Engineer: The binder covers a patch of loops and helices where arginines lie among acidic and hydrophobic side chains. The target is a restriction endonuclease subunit S from Gammaproteobacteria, and the binder is a nanobody.

Target sequence: MTDKQTVKFGDICKEVKLTTKDPIGDGYERYIGLEHLDSGSLKIKRWGSIIEDNPSFTRVFKKGQILFGKRRPYLRKAAVAEFDGICSSDILVLDVKDNKVNFELFYYLVKSEAVWAEAIRSSSGSLSPRTKFKSLANVEFKLPSSSELVSISNFLHNSSLVV

Starting nanobody: QVQLQESGGGSVQAGGSLRLSCVASGSIFNAYAMDWYRQAPGKQRELVAGIDITGLKNYGDFVKGRFTISRDNAKNTVYLQMDSLKPEDTAVYYCAADVLGKNGQHTDYWGHGTQVTVSS

A model of the two together, with the target as the first chain:
């Protein structure tokens, strides 16, 4: 049997820790809280207006990054950002680790049971049930063979996923 | 300030049923989520069931269809129906609420717990 390559989630992506002290002055208009994310879909369907709602958020995200709900992760809330904005500190902002990483694999892993099972497990035992990127970074995967990677890529394109 | 009080715990024989209730002493109409957790002696507190404001439910793997979470926002109450109880379900059961504030901040509230004991 040929070996499959083993990688960690933290080999594929990183946590982005960009912040702003002046969201409006930095040109941001929209914000994302956990209430705007859906379970089971990476599409963004809702957002808030910074001017209208005056959220106390400072975390910055950019188009193409993942917004990963780390609070009560059993709710399984995540999305691909479709615009630049600010978000709750209860959201991890994730991006590919470098430009050579296959972003289709990145989005696929974010939807995986392995990532969400670890998020749920590592959020246990505290009075503020949250996971941390450090815990998620250690999740291991055996990468699919070349033929399996083609099938995953075709599935993502055929299911109308944005990549 | 929100305070949570659990009730409905007690002792039952294996295979029996209990219904836990958790009543909030403040408005939780906008509670983002309400949960049941449990903790057995020497073990980590673990999720039993959670329900969010839209009614989306999730259960710990050990539940295997035996428990049902529900909420009644008009009564500020969340329930846990526990059927087919096993000795392994013996623990203190805690209610939790995740309340979303006007500034977008979430605050966690916890009850004091109710003992569930399942005899073989």
């Amino acid at each position: 049997m040929t070996d499959k390559q083993t990688v960690k989630f933290g080999d594929i992506c990183k946590e982005v820790k960009l912040t702003t002290k002046d969201p409006i002055g930095d040109g941001y208009e929209r914000y994302i809280g956990l209430e705007h994310l859906d379970s089971g879909s990476l599409k963004i369907k809702r957002w808030g207006s910074i001017i209208e709602d005056n959220p106390s958020f400072t975390r910055v995200f950019k188009k193409g990054q993942i917004l990963f709900g780390k609070r009560r992760p059993y709710l399984r809330k995540a999305a691909v950002a479709e615009f630049d904005g600010i978000c709750s500190s209860d959201i991890l902002v994730l991006d590919v680790k470098d430009n050579k990483v296959n972003f289709e694999l990145f989005y696929y892993l974010v939807k995986s049971e392995a990532v969400w099972a670890e998020a749920i497990r590592s959020s246990s035992g505290s009075l503020s049930p949250r996971t941390k990127f450090k815990s998620l970074a250690n999740v291991e995967f055996k990468l699919p063979s070349s033929s399996e990677l083609v099938s995953i890529s075709n599935f993502l394109h055929n299911s109308s996923l944005v990549v | 300030q929100v305070q949570l009080q659990e009730s409905g715990g007690g002792s039952v024989q294996a295979g029996g049923s209990l219904r836990l209730s958790c009543v909030a002493s403040g408005s939780i109409f906008n509670a983002y989520a309400m949960d049941w957790y449990r903790q057995a002696p020497g073990k980590q507190r673990e999720l039993v069931a959670g329900i969010d404001i839209t009614g989306l439910k999730n259960y710990g793997d050990f539940v295997k269809g035996r428990f049902t979470i529900s909420r009644d926002n008009a009564k500020n109450t969340v329930y846990l129906q526990m059927d087919s109880l096993k000795p392994e379900d013996t623990a203190v059961y805690y209610c939790a609420a995740d309340v979303l504030g006007k500034n977008g901040q979430h605050t966690d509230y916890w009850g004091h717990g109710t003992q569930v004991t399942v005899s073989s």

Analyst: The structures and binding effects are plausible, but all are computed rather than measured. Numbering runs sequentially along each chain, without an antibody scheme.

Engineer: Round one makes the CDR3 replacements N103->S and H106->Y. N103 hydrogen-bonds to target S56, and H106 rests against target L34 and R71. Is affinity expected to increase?

Analyst: No; a large decrease is expected, so the starting design remains the baseline. S103 keeps a backbone bond to S56, while Y106 keeps the packing and adds bonds to target E35. Binder Y32 loses target L34, but the contacts hardly explain such a drop.

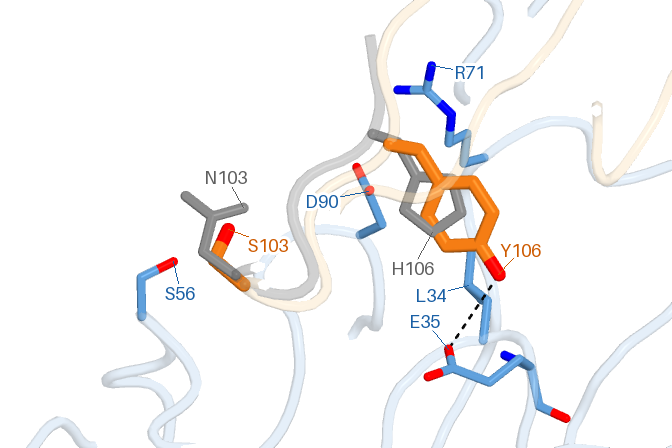
H106->Y and N103->S near target L34, E35, S56 and R71, with old side chains gray, new ones orange and target residues blue. The close-ups each come from a single predicted structure, whose polar contacts are dashed; the text counts only contacts that most of the models share.

Engineer: In CDR2, L56 touches target L75, and N58 contacts target Y74 and bonds to its backbone. With L56->I and N58->F, which way would binding move?

Analyst: Upward, the prediction says, and both join the baseline. I56 only grazes the target, while F58 lies against Y74 and target I120. The added hydrophobic contact may help, though neither replacement is isolated.

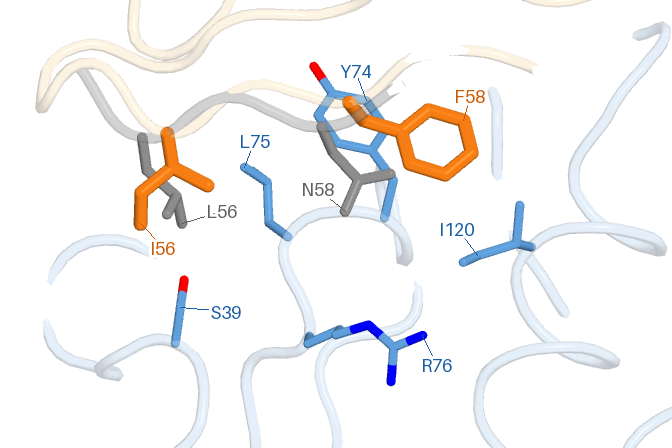
N58->F and L56->I near target S39, Y74, L75 and I120.

Engineer: CDR1's Y32 contacts target L34, E35, L75 and K77, while CDR3's T107 brushes target R71. How would you classify Y32->S with T107->E?

Analyst: Neutral in predicted affinity, so neither is kept. S32 has no stable partner, and E107's backbone bonds to R71, perhaps offsetting the lost ring.

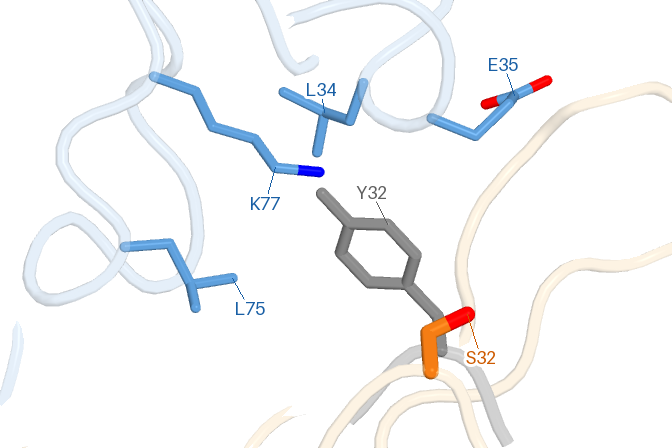
Y32->S near target L34, E35, L75 and K77.

Engineer: Round four combines A33->V in CDR1 with N103->S and H106->Y. A33 skims target R72 and Y74, N103 bonds to target S56, and H106 meets target L34 and R71. Should affinity rise?

Analyst: Yes, an increase is expected, and all three carry forward. V33 packs against R72, S103 bonds to S56, and Y106 again bonds to target E35. The CDR3 pair fares badly in round one, so its value seems to depend on V33, the altered CDR2, or both.

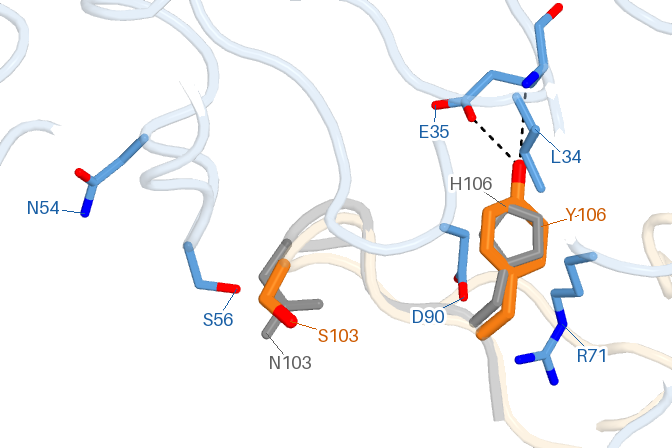
H106->Y and N103->S near target L34, E35, S56 and R71.

Engineer: Suppose the baseline acquires F58->I and Y106->W. F58 touches target S39, Y74 and L75; Y106 touches target L34 and R71 and bonds to E35. Where would binding go?

Analyst: Sharply downward, by prediction. I58 retains only Y74, and W106 packs but no longer hydrogen-bonds to E35. Either loss could matter. The baseline stands.

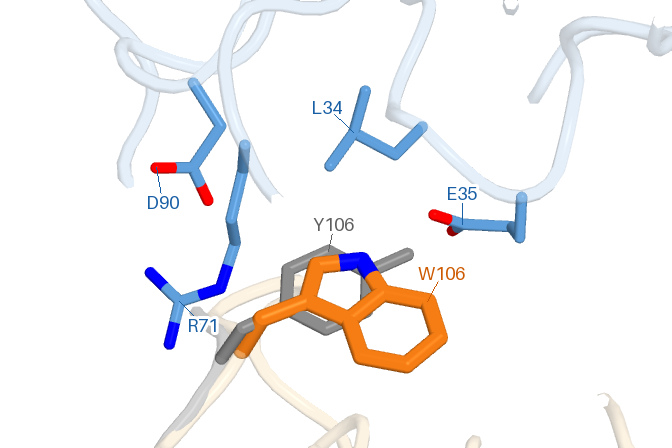
Y106->W near target L34, E35, R71 and D90.

Engineer: Classify I53->T with T107->E. I53, in CDR2, has no lasting contact, and T107 just reaches target R71.

Analyst: Predicted neutral, and not adopted. T53 grazes target E35 and E107 grazes R71, so both probably stay peripheral.

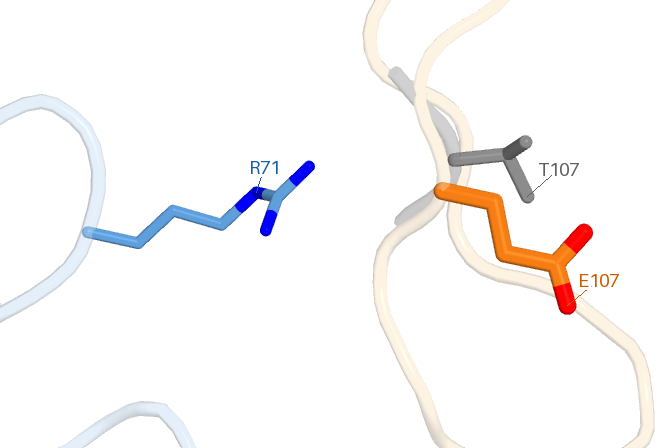
T107->E beside target R71.

Engineer: Is K102->P with T107->E expected to raise affinity? CDR3's K102 has no steady partner, and T107 lightly touches target R71.

Analyst: Yes, a gain is expected, making this the baseline. P102's backbone bonds to target S56, and binder D52 gains a salt bridge to target K77. E107 remains marginal and appears in two neutral variants, so proline, perhaps by stiffening the loop, is the likelier contributor.

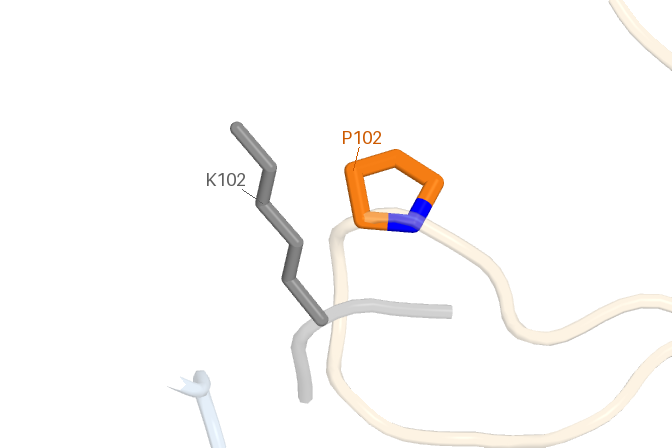
K102->P, with the old binder laid onto the new pose and no target residue close enough to draw.

Engineer: Y106 now contacts target L34, E35, R71 and D90. CDR3's D108 forms salt bridges with target R71 and R72 and bonds to S128. Which way would Y106->I with D108->L move binding?

Analyst: Far downward in the prediction, so both are dropped. I106 still touches L34 and R71, and L108 touches S128, but hydrocarbon side chains cannot supply the lost polar bonds, which probably explains the fall.

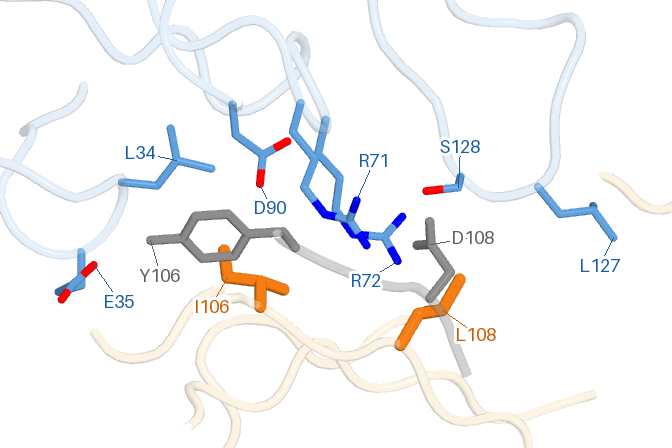
Y106->I and D108->L near target L34, E35, R71, R72 and S128.

Engineer: Classify D35->R with S103->A. Binder D35, in CDR1, pairs with target R72 and hydrogen-bonds to target Y74; S103 skims target S56.

Analyst: Strongly affinity-reducing, as computed, and discarded. No reliable pose emerges, so the new contacts are unknown. Repulsion between the new arginine and R72 is a plausible cause.

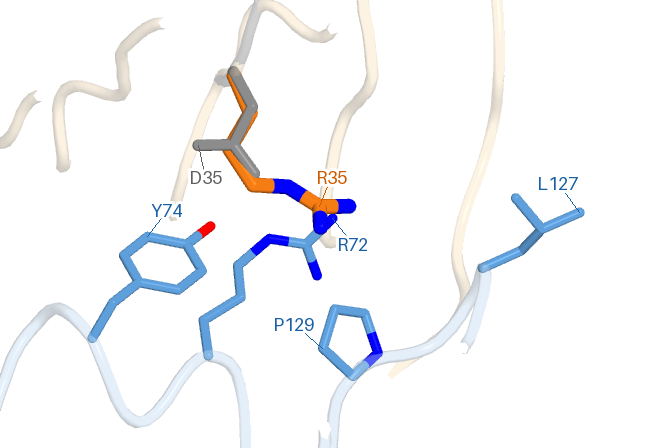
D35->R laid onto the baseline pose near target R72 and Y74.

Engineer: Would Y32->I, D35->A and D98->G increase affinity? Y32 lies against target L34, E35 and K77, and D35 holds target R72 and Y74. CDR3's D98 forms salt bridges with target R71 and R72.

Analyst: No; a large decrease is expected, and the baseline stays. The variant cannot be placed confidently. Removing two carboxylates may leave the arginines poorly compensated, though the three effects cannot be separated.

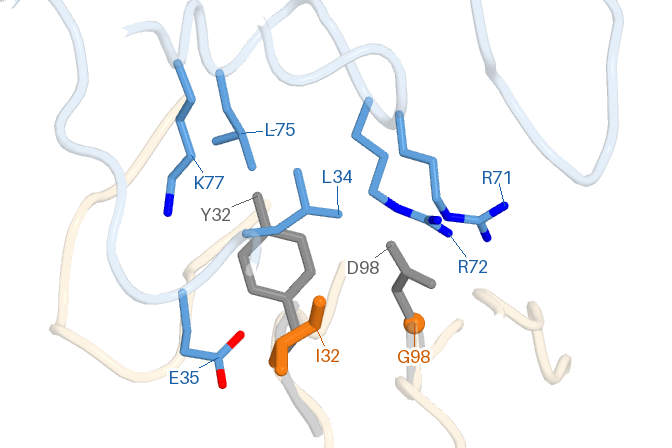
Y32->I and D98->G laid onto the baseline pose near target L34, R71, R72 and K77.

Engineer: Imagine F58->Y, S103->N and D108->N. F58 touches target Y74, S103 brushes target S56, and D108 engages target R71, R72 and S128. Where does binding move?

Analyst: Probably nowhere; the prediction is flat and none is kept. Y58 and N103 make similar contacts. N108 loses the salt bridges but hydrogen-bonds to R72, S128 and target L127's backbone, suggesting polarity can stand in for charge here.

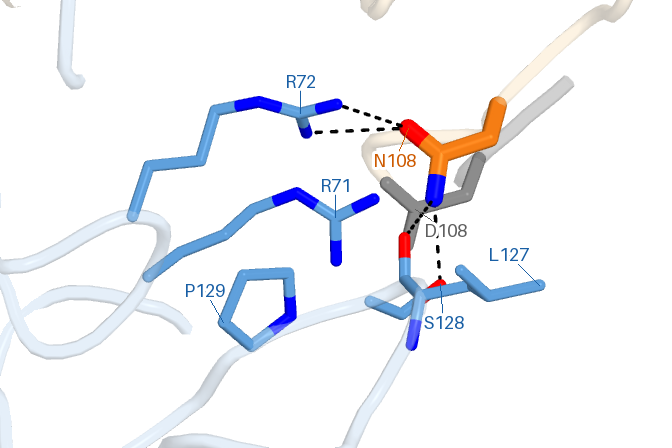
D108->N near target R71, R72, L127 and S128.

Engineer: Classify F58->P, L100->R and Y106->W together. F58 meets target Y74, CDR3's L100 meets target F57, and Y106 engages target L34, E35, R71 and D90.

Analyst: Predicted to be strongly affinity-reducing, so the baseline holds. P58 touches Y74 and target L75, and R100 trades F57 for a salt bridge with E35. W106 keeps only R71. Both tryptophan variants fare badly, hinting at a poor fit, although both also lose binder F58.

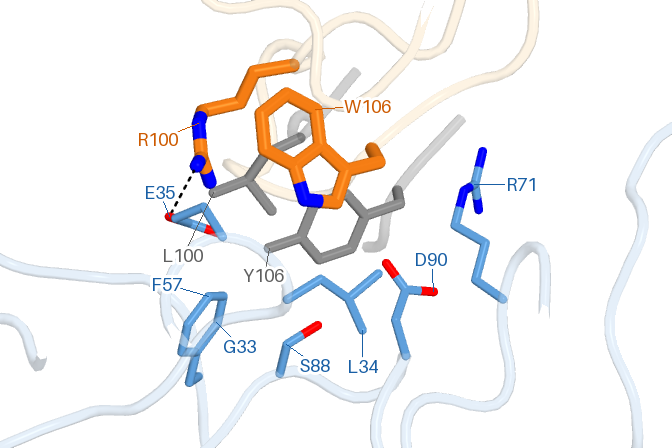
Y106->W and L100->R near target E35, F57, R71 and D90.

Engineer: I53 now grazes target E35, and CDR3's Q105 bonds to target S89. Is I53->Y with Q105->N expected to strengthen binding?

Analyst: No; a large decrease is expected, and neither stays. Y53 bonds to E35's backbone and target R46, while N105 keeps S89. Binder I56 loses target D38 and binder W110 loses its bond to target L127, but the contacts offer no clear explanation.

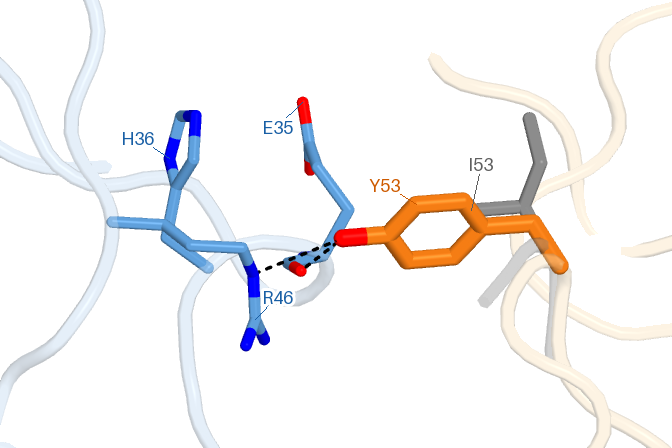
I53->Y near target E35, H36 and R46.

Engineer: And if I53->Y comes with Y106->F? I53 skims target E35, and Y106 bonds to target L34, E35, R71 and D90. Which direction?

Analyst: Most likely downward, by prediction, leaving the baseline unchanged. Y53 scarcely reaches E35. F106 packs against L34 and R71 without hydrogen bonds, suggesting the hydroxyl matters, though Y53 may share the blame.

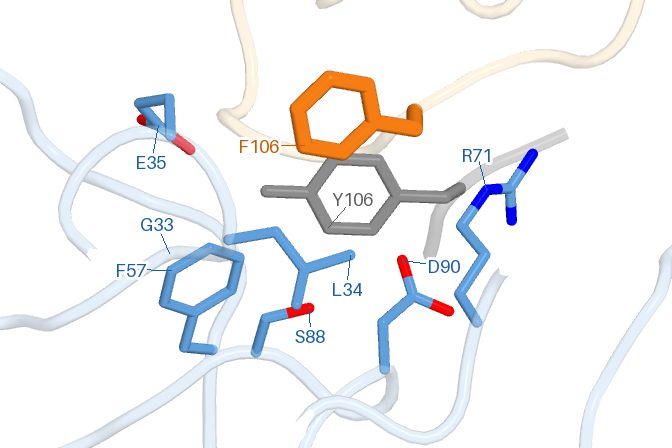
Y106->F near target L34, E35, R71 and D90.

Engineer: Classify Y32->H with V33->A. Y32 rests on target L34, E35 and K77, and V33 on target R72 and L75.

Analyst: Affinity-reducing, as modelled, and not retained. H32 keeps L34 and bonds to K77 but loses E35, while A33 hardly reaches its partners. Since round three tolerates serine at 32, lost valine packing may matter more.

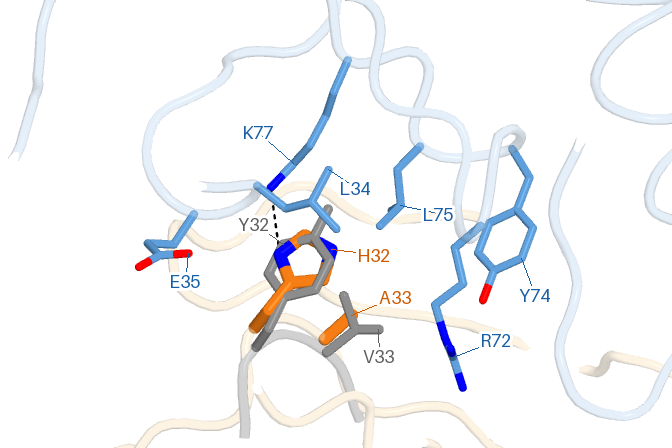
Y32->H and V33->A near target L34, E35, R72, L75 and K77.

Engineer: Which design is best overall?

Analyst: Round seven's, predicted to bind far better than the start. It carries A33->V, L56->I, N58->F, K102->P, N103->S, H106->Y and T107->E.

Final sequence: QVQLQESGGGSVQAGGSLRLSCVASGSIFNAYVMDWYRQAPGKQRELVAGIDITGIKFYGDFVKGRFTISRDNAKNTVYLQMDSLKPEDTAVYYCAADVLGPSGQYEDYWGHGTQVTVSS

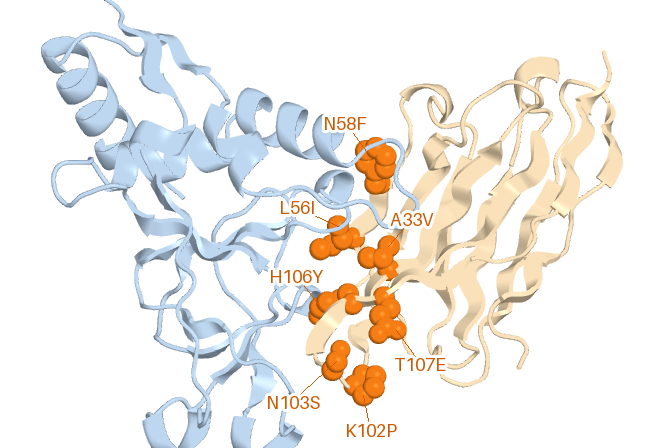
The final complex, with the target pale blue, the binder pale orange and changed side chains as orange spheres.

Engineer: What does this target want from a binder?

Analyst: The predictions favor acids at binder positions 35 and 98 facing the target's R71 and R72 patch, with an acid or amide at 108. They favor tyrosine at 106, in the final design's context, to combine packing with hydrogen bonds around target L34, E35 and D90. They also favor an aromatic ring at 58 against target Y74, valine at 33 and proline at 102. They disfavor arginine at 35, stripping out the acids, tyrosine at 53, and tryptophan or purely hydrophobic side chains at 106. Every round combines replacements, so each single-position preference remains an inference.